Sequence changes in an antibody Fv designed against cytochrome b5 domain-containing protein 1

The target was the cytochrome b5 heme-binding domain of human cytochrome b5 domain-containing protein 1.

Target sequence: RRYFTPAEVAQHNRPEDLWVSYLGRVYDLTSLAQEYKGNLLLKPIVEVAGQDISHWFDPKTRDIRKH

Starting Fv, with heavy chain (HC) and light chain (LC) each numbered sequentially: VH: EVQLVESGGGLVQPGGSLRLSCAASGFTIKRSDMNWVRQAPGKGLEWVGEIGPKLSVDTTHYAESVKGRFTISRDDSKNSLYLQMNSLKTEDTAVYYCAREGVPLFLLLFGENDMDPWGQGTTVTVSS VL: DIVMTQTPLSLSVTPGQPASISCKSSQSLQLDEDVSGLNWVLQKPGQSPQRLIYEASNRASGVPDRFSGSGSGTDFTLKISRVEAEDVGVYYCMQSFDDLTFGQGTKLEIK

Predicted structure:
């Protein structure tokens, strides 16, 4: 498995080149961002482009901490 | 509702090839971390390989015992996962399961569910 | 190459009594400070495997609360507070930190 530094992930911080990290894995959300272009659900994703989003969920309750 | 169904198992001679299929319903294969796991008769579970979601920057990984002989792929239009098995050996004899191992919880916002189904398995017999 | 070691490999339990299964990994399974990539899977006789516990301690949907998982780092435990007849089968720990790797399995029987 490849590992990316936070700095490497942070370079992908645009809607057309959008990475996030989650629980030690890196996801390219570019196609998801294009699929949901103009959708309110896209805004939270774009706001965290290039960042770690592991803190979004409480693993015990599976609730979104940011709702 | 959420379901995985394997098919394509059968009897094959050593050195032969076989292609397994795994049809998914109730969730989207391309957004899932999908795995093949096998179980030899009377033995425990053994991981064969994975194909990460299309969203993952990292892609396919294989167990050392099958690397170079097996290939995992998917067809998004058919919502199906495949295992191409070449150069089969008697030690490849097993029940083969497809399984979804988790979904990143942020995908729940986009209509994914958090179930981790396993299929019923398909039997591959490689007779010497 | 993460090695998962389960103990015991076989367990015979009187109904209503507790059971405990240990799983040790050759390296840390911590995905972050609070999350471990450790799962427990049950295969009942004649059935496909099913998820019981994910992230060391979270019960999967529909899993009775008599099942509990604990541990972090390299040492993990599955406990069944009161074993029932329907709990028979083989229990596997499975790491999902890097690829997937299974323990040898623990066969639970009722005596």
């Amino acid at each position: 498995r490849r590992y990316f530094t936070p700095a490497e992930v942070a370079q992908h911080n645009r809607p057309e080149d959008l990475w996030v990290s989650y629980l030690g894995r890196v996801y390219d959300l570019t196609s998801l961002a294009q699929e949901y272009k103009g959708n309110l659900l896209l805004k939270p994703i774009v706001e965290v482009a290039g960042q770690d989003i592991s803190h979004w969920f409480d693993p015990k309750t599976r609730d979104i901490r940011k709702h | 509702e959420v379901q995985l169904v394997e098919s394509g198992g059968g009897l094959v001679q050593p050195g032969g090839s076989l292609r397994l299929s795994c049809a998914a319903s109730g969730f989207t294969i391309k957004r899932s971390d999908m795995n093949w796991v096998r179980q030899a008769p009377g033995k425990g579970l053994e991981w064969v390989g994975e194909i990460g979601p299309k969203l993952s920057v990292d892609t396919t990984h294989y167990a050392e015992s099958v690397k170079g002989r097996f290939t995992i792929s998917r067809d998004d239009s058919k919502n199906s996962l495949y295992l191409q098995m070449n150069s089969l050996k008697t030690e490849d004899t097993a029940v083969y399961y497809c399984a979804r191992e988790g979904v990143p919880l942020f995908l729940l916002l986009f209509g994914e569910n958090d179930m981790d189904p396993w299929g019923q398995g398909t039997t591959v017999t490689v007779s010497s | 190459d993460i090695v998962m070691t389960q103990t015991p490999l076989s367990l015979s339990v009187t109904p209503g009594q507790p059971a405990s299964i240990s799983c040790k990994s050759s390296q840390s399974l911590q995905l972050d400070e609070d999350v471990s990539g450790l799962n427990w899977v049950l295969q009942k006789p004649g059935q496909s495997p099913q998820r019981l516990i994910y992230e060391a301690s979270n019960r999967a949907s529909g899993v009775p609360d008599r099942f509990s998982g604990s541990g972090s780092g390299t040492d993990f435990t599955l406990k069944i507070s009161r074993v029932e007849a329907e709990d028979v089968g083989v229990y596997y720990c499975m790491q999902s930190f890097d690829d997937l790797t299974f323990g040898q399995g623990t066969k639970l029987e009722i005596k």

All structures and binding outcomes described here were computed, not measured.

The first variant carried LC N58W in CDR-L2. The starting Fv had no reliable placement on the target, so no contacts could be assigned to the asparagine. Adding LC N58W was predicted to make binding no different. The placement remained uncertain, and the change was not kept.

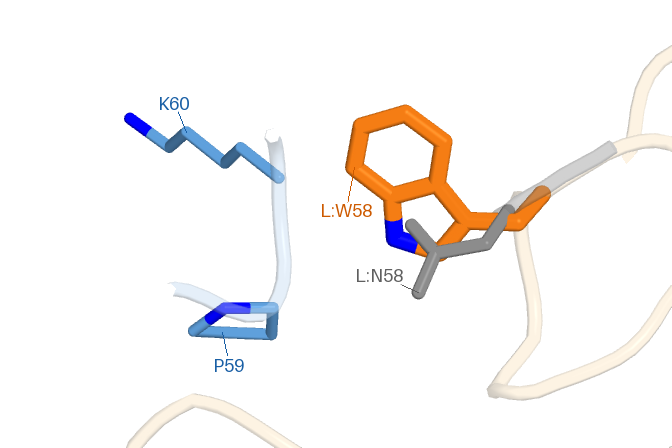
LC N58W with target P59 and K60; close-ups show the old side chain in gray, the new one in orange and target residues in blue. Dashes in these pictures mark polar contacts in a single prediction; a bond that most other predictions lack is treated as absent in the text.

LC D32I replaced a CDR-L1 aspartate whose contacts were likewise undefined. The change was computed to be binding-neutral. Exchanging this charge for a hydrophobic group did not settle the Fv on the target, and the aspartate stayed.

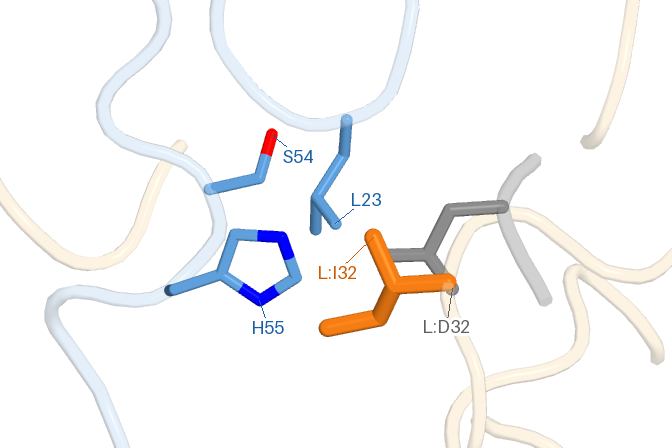
LC D32I with target L23, S54 and H55.

HC L107K put a charge in place of a CDR-H3 leucine, also without assignable contacts. With this change, engagement with the target was expected to be enhanced, and the variant became the parent sequence. The Fv now adopted a defined binding mode, yet the lysine had no consistent partner, so its contacts did not explain the gain. Interrupting a very hydrophobic stretch may have favored one arrangement of the loop.

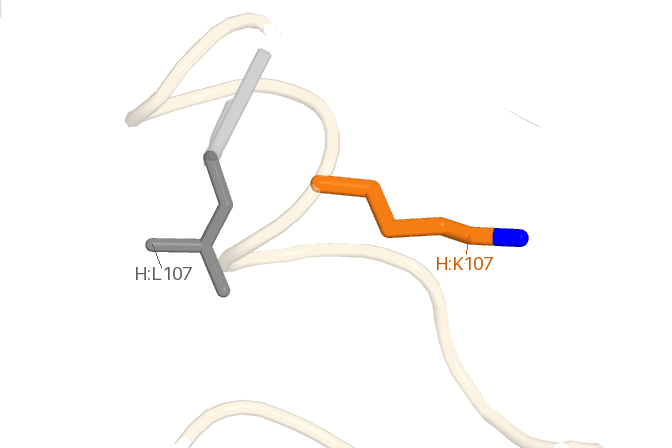
HC L107K, with the previous binder overlaid on the new pose and no target residue near enough to draw.

HC L105Y altered a CDR-H3 leucine that lay against target Y22, Y27 and I53. Following this change, the modelled complex was far less stable. No dependable binding mode remained, suggesting that this hydrophobic patch could not accommodate a larger, hydroxyl-bearing ring. The leucine was retained.

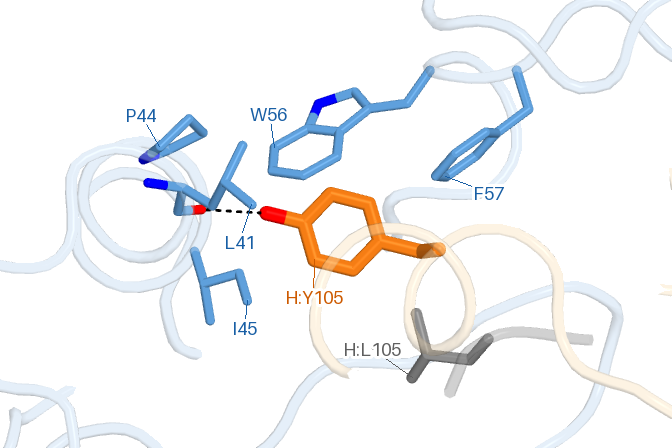
HC L105Y with target L41, P44, I45, W56 and F57, the previous binder overlaid on the new pose.

The next variant combined HC L55K and V57Q in CDR-H2 with HC L105V. HC L55 and V57 had formed backbone hydrogen bonds with target D28 and V26, respectively, and the valine also touched target F4, W19, Y27 and D28. Predicted affinity was greatly weakened, and the set was discarded. The Fv lost its defined placement, possibly through poorer hydrophobic packing, although no single change could be blamed.

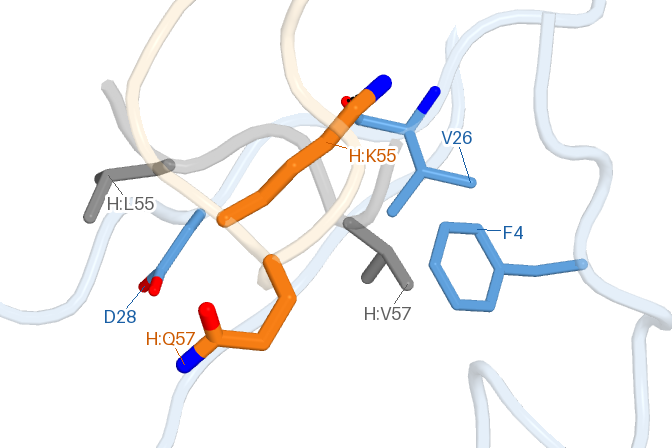
HC L55K and V57Q with target F4, V26 and D28, the previous binder overlaid on the new pose.

HC R31L (CDR-H1), HC E50Y (CDR-H2) and LC F97W (CDR-L3) came together. Of the original residues, only the glutamate had a steady contact, a salt bridge with target R1. Adding all three was predicted to leave binding about the same, and none was kept. The tyrosine packed against and hydrogen-bonded to target R1, perhaps replacing the salt bridge. The tryptophan met target Y3 and bonded through its backbone to target R25, while the leucine found no partner.

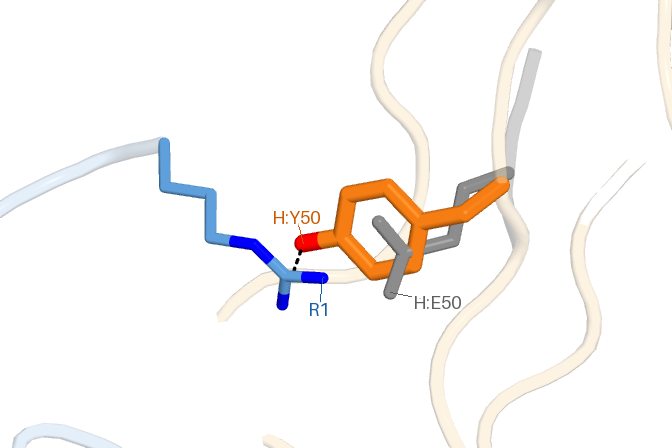
HC E50Y with target R1.

HC P104A removed a CDR-H3 proline that rested on target Y22. This was a predicted loss for binding and was rejected. The alanine only grazed target Y27, and HC F110 left target L32, although other contacts appeared. Alanine may have been too small to support the loop's packing.

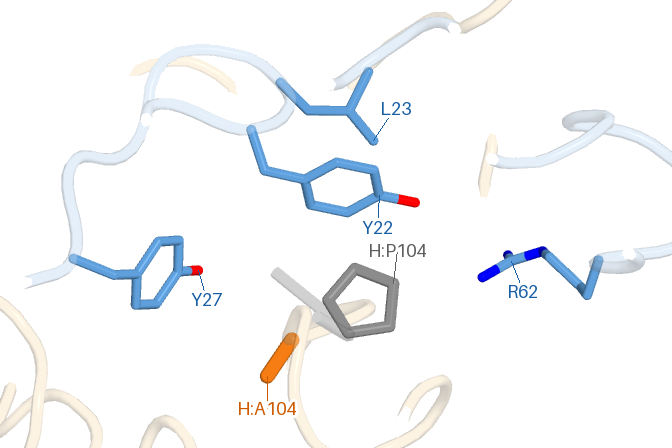
HC P104A with target Y22, L23, Y27 and R62.

HC D58E lengthened a CDR-H2 aspartate that touched target R2 and hydrogen-bonded to its backbone. With glutamate here, engagement was expected to be preserved. The hydrogen bond persisted and packing extended to target R1, so either carboxylate appeared to serve. The parent sequence was unchanged.

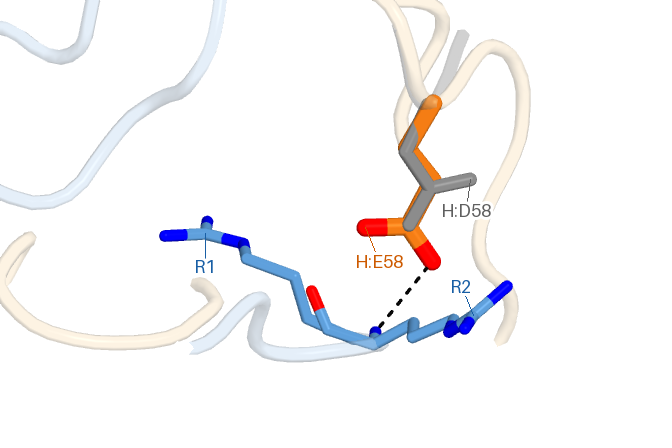
HC D58E with target R1 and R2.

HC V57Y, D58L and L105W together altered the valine on the target strand around V26, the aspartate at target R2 and the leucine at target Y22, Y27 and I53. Following these changes, the computed complex was much less stable, and they were dropped. The Fv could no longer be placed reliably. Crowding by tryptophan would agree with the HC L105Y result, but its effect was not isolated.

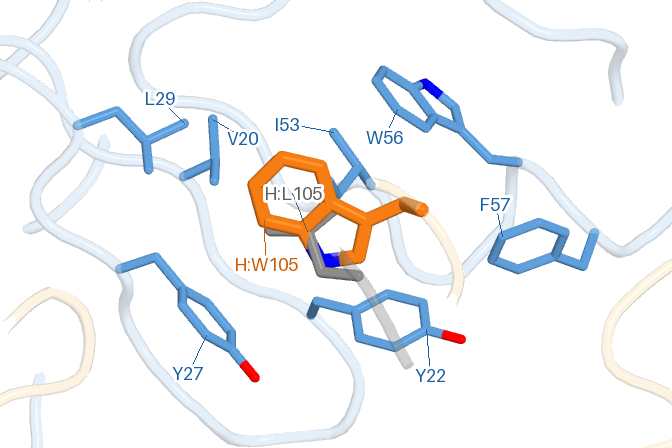
HC L105W with target residues including Y22, Y27, I53 and F57.

HC V57F enlarged the valine that contacted target F4, W19 and V26 through D28. Predicted affinity was left essentially as it was, and valine was kept. The ring held those partners and reached target R2, but the Fv shifted, and HC S56 took over hydrogen bonding to the target V26 backbone. The site seemed to absorb the bulk by rearranging.

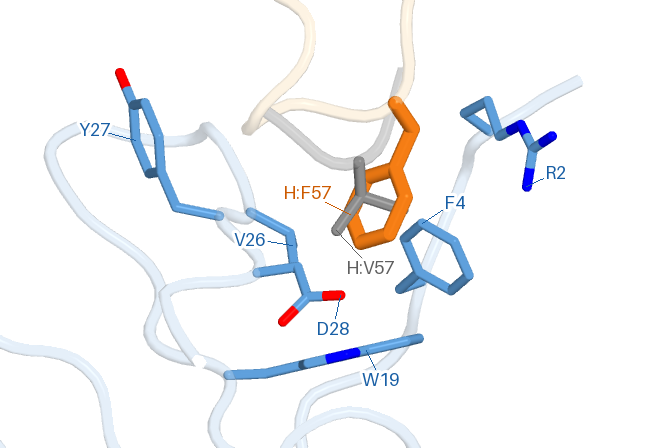
HC V57F with target R2, F4, W19, V26, Y27 and D28.

HC L55G removed the side chain of the leucine whose backbone paired with that of target D28. Adding this change was predicted to make binding weaker, and it was not adopted. The binding mode became uncertain. Glycine can form the same hydrogen bond, so the leucine may have helped hold CDR-H2 in a shape suited to pairing.

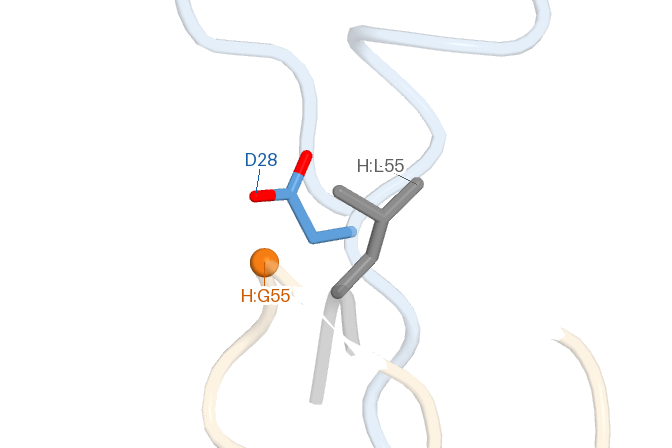
HC L55G with target D28, the previous binder overlaid on the new pose.

HC E50W, HC P104F and LC D99Q (CDR-L3) replaced the proline on target Y22 and two acids that formed salt bridges with target R1. The combination was modelled as binding-neutral and was set aside. The tryptophan only brushed target R25, and the glutamine target R1 and R2. Packing of the phenylalanine on target R62 and a hydrogen bond from HC H61 to target R2 may have offset the lost salt bridges.

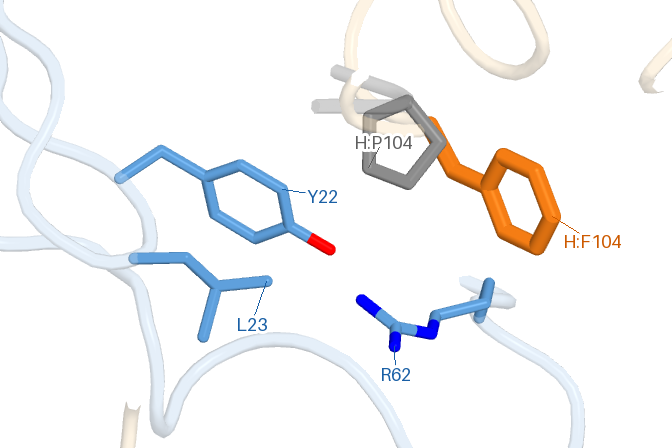
HC P104F with target Y22, L23 and R62.

HC V103I extended a CDR-H3 valine in marginal contact with target Y27. With isoleucine, engagement was predicted to be maintained, and the parent sequence stood. The new side chain packed against target Y22, L23 and R25. However, HC F110 lost target L32 and HC K107 approached the like charge of target R62, possibly cancelling any benefit.

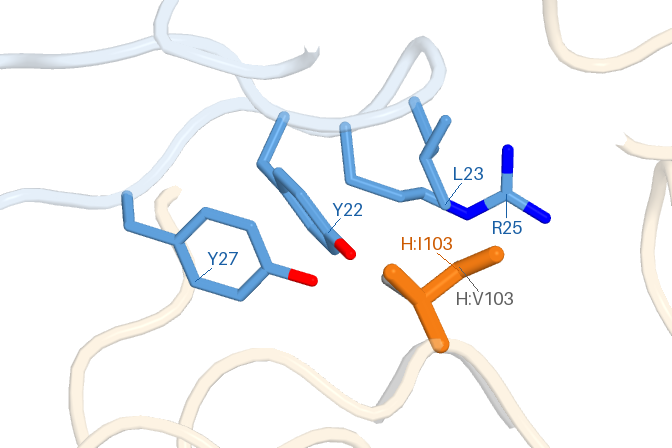
HC V103I with target Y22, L23, R25 and Y27.

HC F106V shortened a CDR-H3 residue that leaned on target Y27. Following this change, the modelled complex was probably less stable, and phenylalanine was retained. Valine made no lasting contact, presumably because its short, branched side chain could not reach the tyrosine.

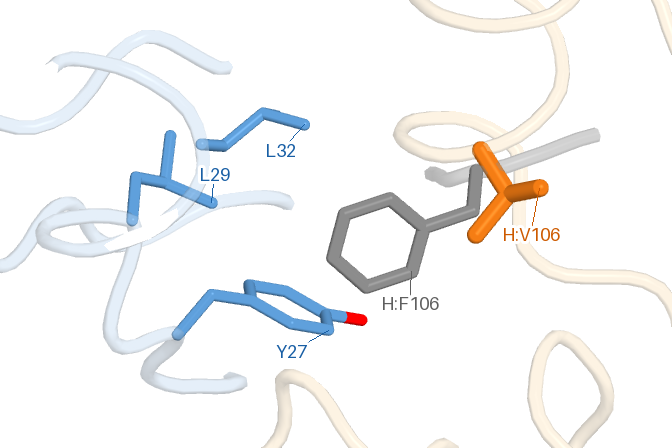
HC F106V with target Y27, L29 and L32.

LC Y54E replaced a framework tyrosine that skimmed target R62. Computed affinity stayed about level, and the change was not carried forward. Despite its complementary charge, glutamate also only skimmed the arginine, suggesting that it was poorly placed for a salt bridge.

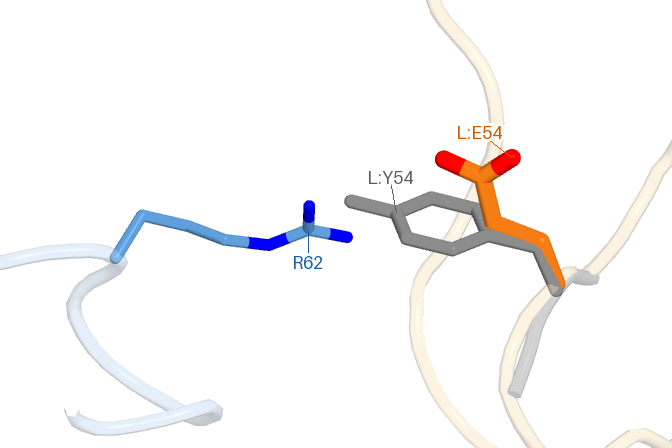
LC Y54E with target R62.

LC D32Y changed the CDR-L1 aspartate, which in the parent sequence sat against target L23. Adding LC D32Y was predicted to make binding tighter, and this variant became the parent sequence. Tyrosine kept that contact and reached the helical target residues S54 and H55, which its broad ring probably covered better. Elsewhere, HC D116 gained a salt bridge with target R62, and LC Y54 a hydrogen bond to the target K60 backbone. LC D32I had been tested before the Fv had a defined placement, so it offered no direct comparison.

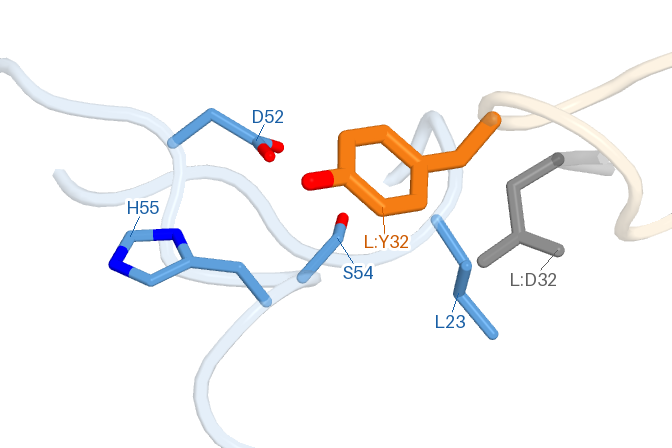
LC D32Y with target L23, D52, S54 and H55.

LC L31S replaced the neighboring leucine, which also packed against target L23. The change was predicted to be neutral for binding and was not kept. Serine scarcely reached that residue, but new salt bridges from LC E33, D34 and D98 to target R65, K60 and R1, respectively, may have compensated.

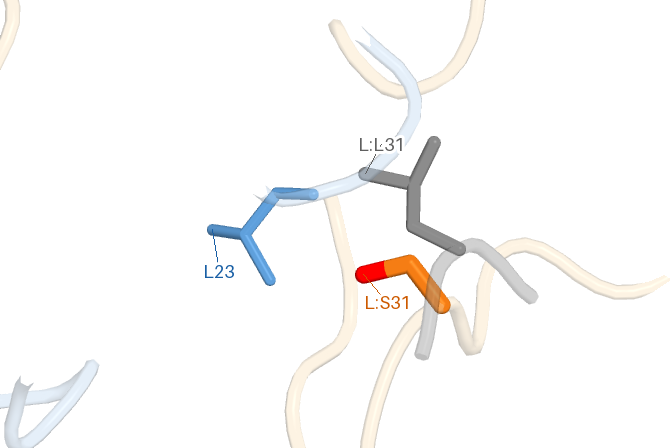
LC L31S with target L23.

HC D33N in CDR-H1 was combined with HC F106M and L108F in CDR-H3. The aspartate had formed a salt bridge with target R25, the phenylalanine touched target Y27, and the leucine lay against target W56, F57 and I64. With these changes, engagement was expected to be enhanced, and all three were kept. Asparagine barely reached target R25, while methionine and the new phenylalanine retained their predecessors' partners. An aromatic ring may have fitted better against target W56 and F57, and methionine apparently had the reach that valine lacked, but the contributions were not separated.

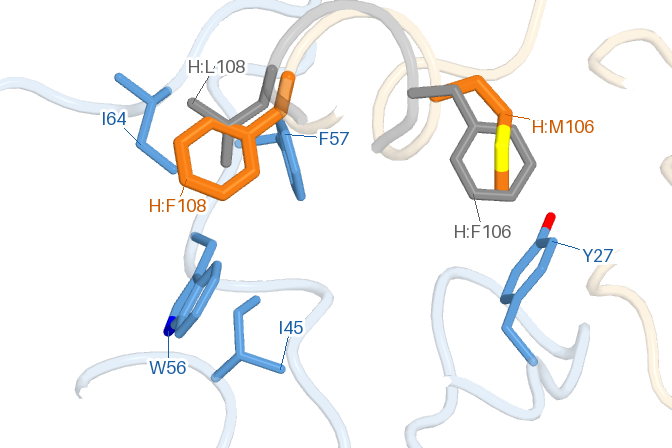
HC L108F and F106M with target Y27, I45, W56, F57 and I64.

The best design overall carried HC D33N, F106M, L107K and L108F with LC D32Y. It was predicted to bind far better than the starting Fv, with moderate confidence in the modelled interface.

Final sequence: VH: EVQLVESGGGLVQPGGSLRLSCAASGFTIKRSNMNWVRQAPGKGLEWVGEIGPKLSVDTTHYAESVKGRFTISRDDSKNSLYLQMNSLKTEDTAVYYCAREGVPLMKFLFGENDMDPWGQGTTVTVSS VL: DIVMTQTPLSLSVTPGQPASISCKSSQSLQLYEDVSGLNWVLQKPGQSPQRLIYEASNRASGVPDRFSGSGSGTDFTLKISRVEAEDVGVYYCMQSFDDLTFGQGTKLEIK

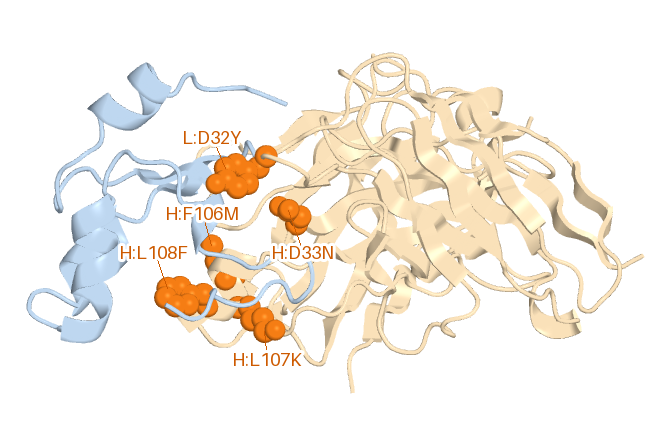
The final complex, with the target in pale blue, the binder in pale orange and side chains that differ from the start as orange spheres.

The predictions favored a largely hydrophobic CDR-H3 laid across the target's aromatic residues. This meant leucine at HC 105 against target Y27, I53 and F57, proline over alanine at HC 104, a long nonpolar side chain at HC 106 for target Y27, and a bulky hydrophobic one at HC 108 for target W56, F57 and I64. Lysine was preferred to leucine at HC 107 and paired with target D63 in the final model. In CDR-H2, HC L55 and V57 supplied backbone pairing with the target strand at D28 and V26, with phenylalanine tolerated at HC 57. Tyrosine was favored at LC 32, spanning target L23, S54 and H55.

The predictions disfavored every variant that replaced HC L105, as well as glycine at HC 55, alanine at HC 104 and probably valine at HC 106. Individual salt bridges to target R1 and R25 appeared replaceable, and additional contacts alone did not reliably improve predicted binding.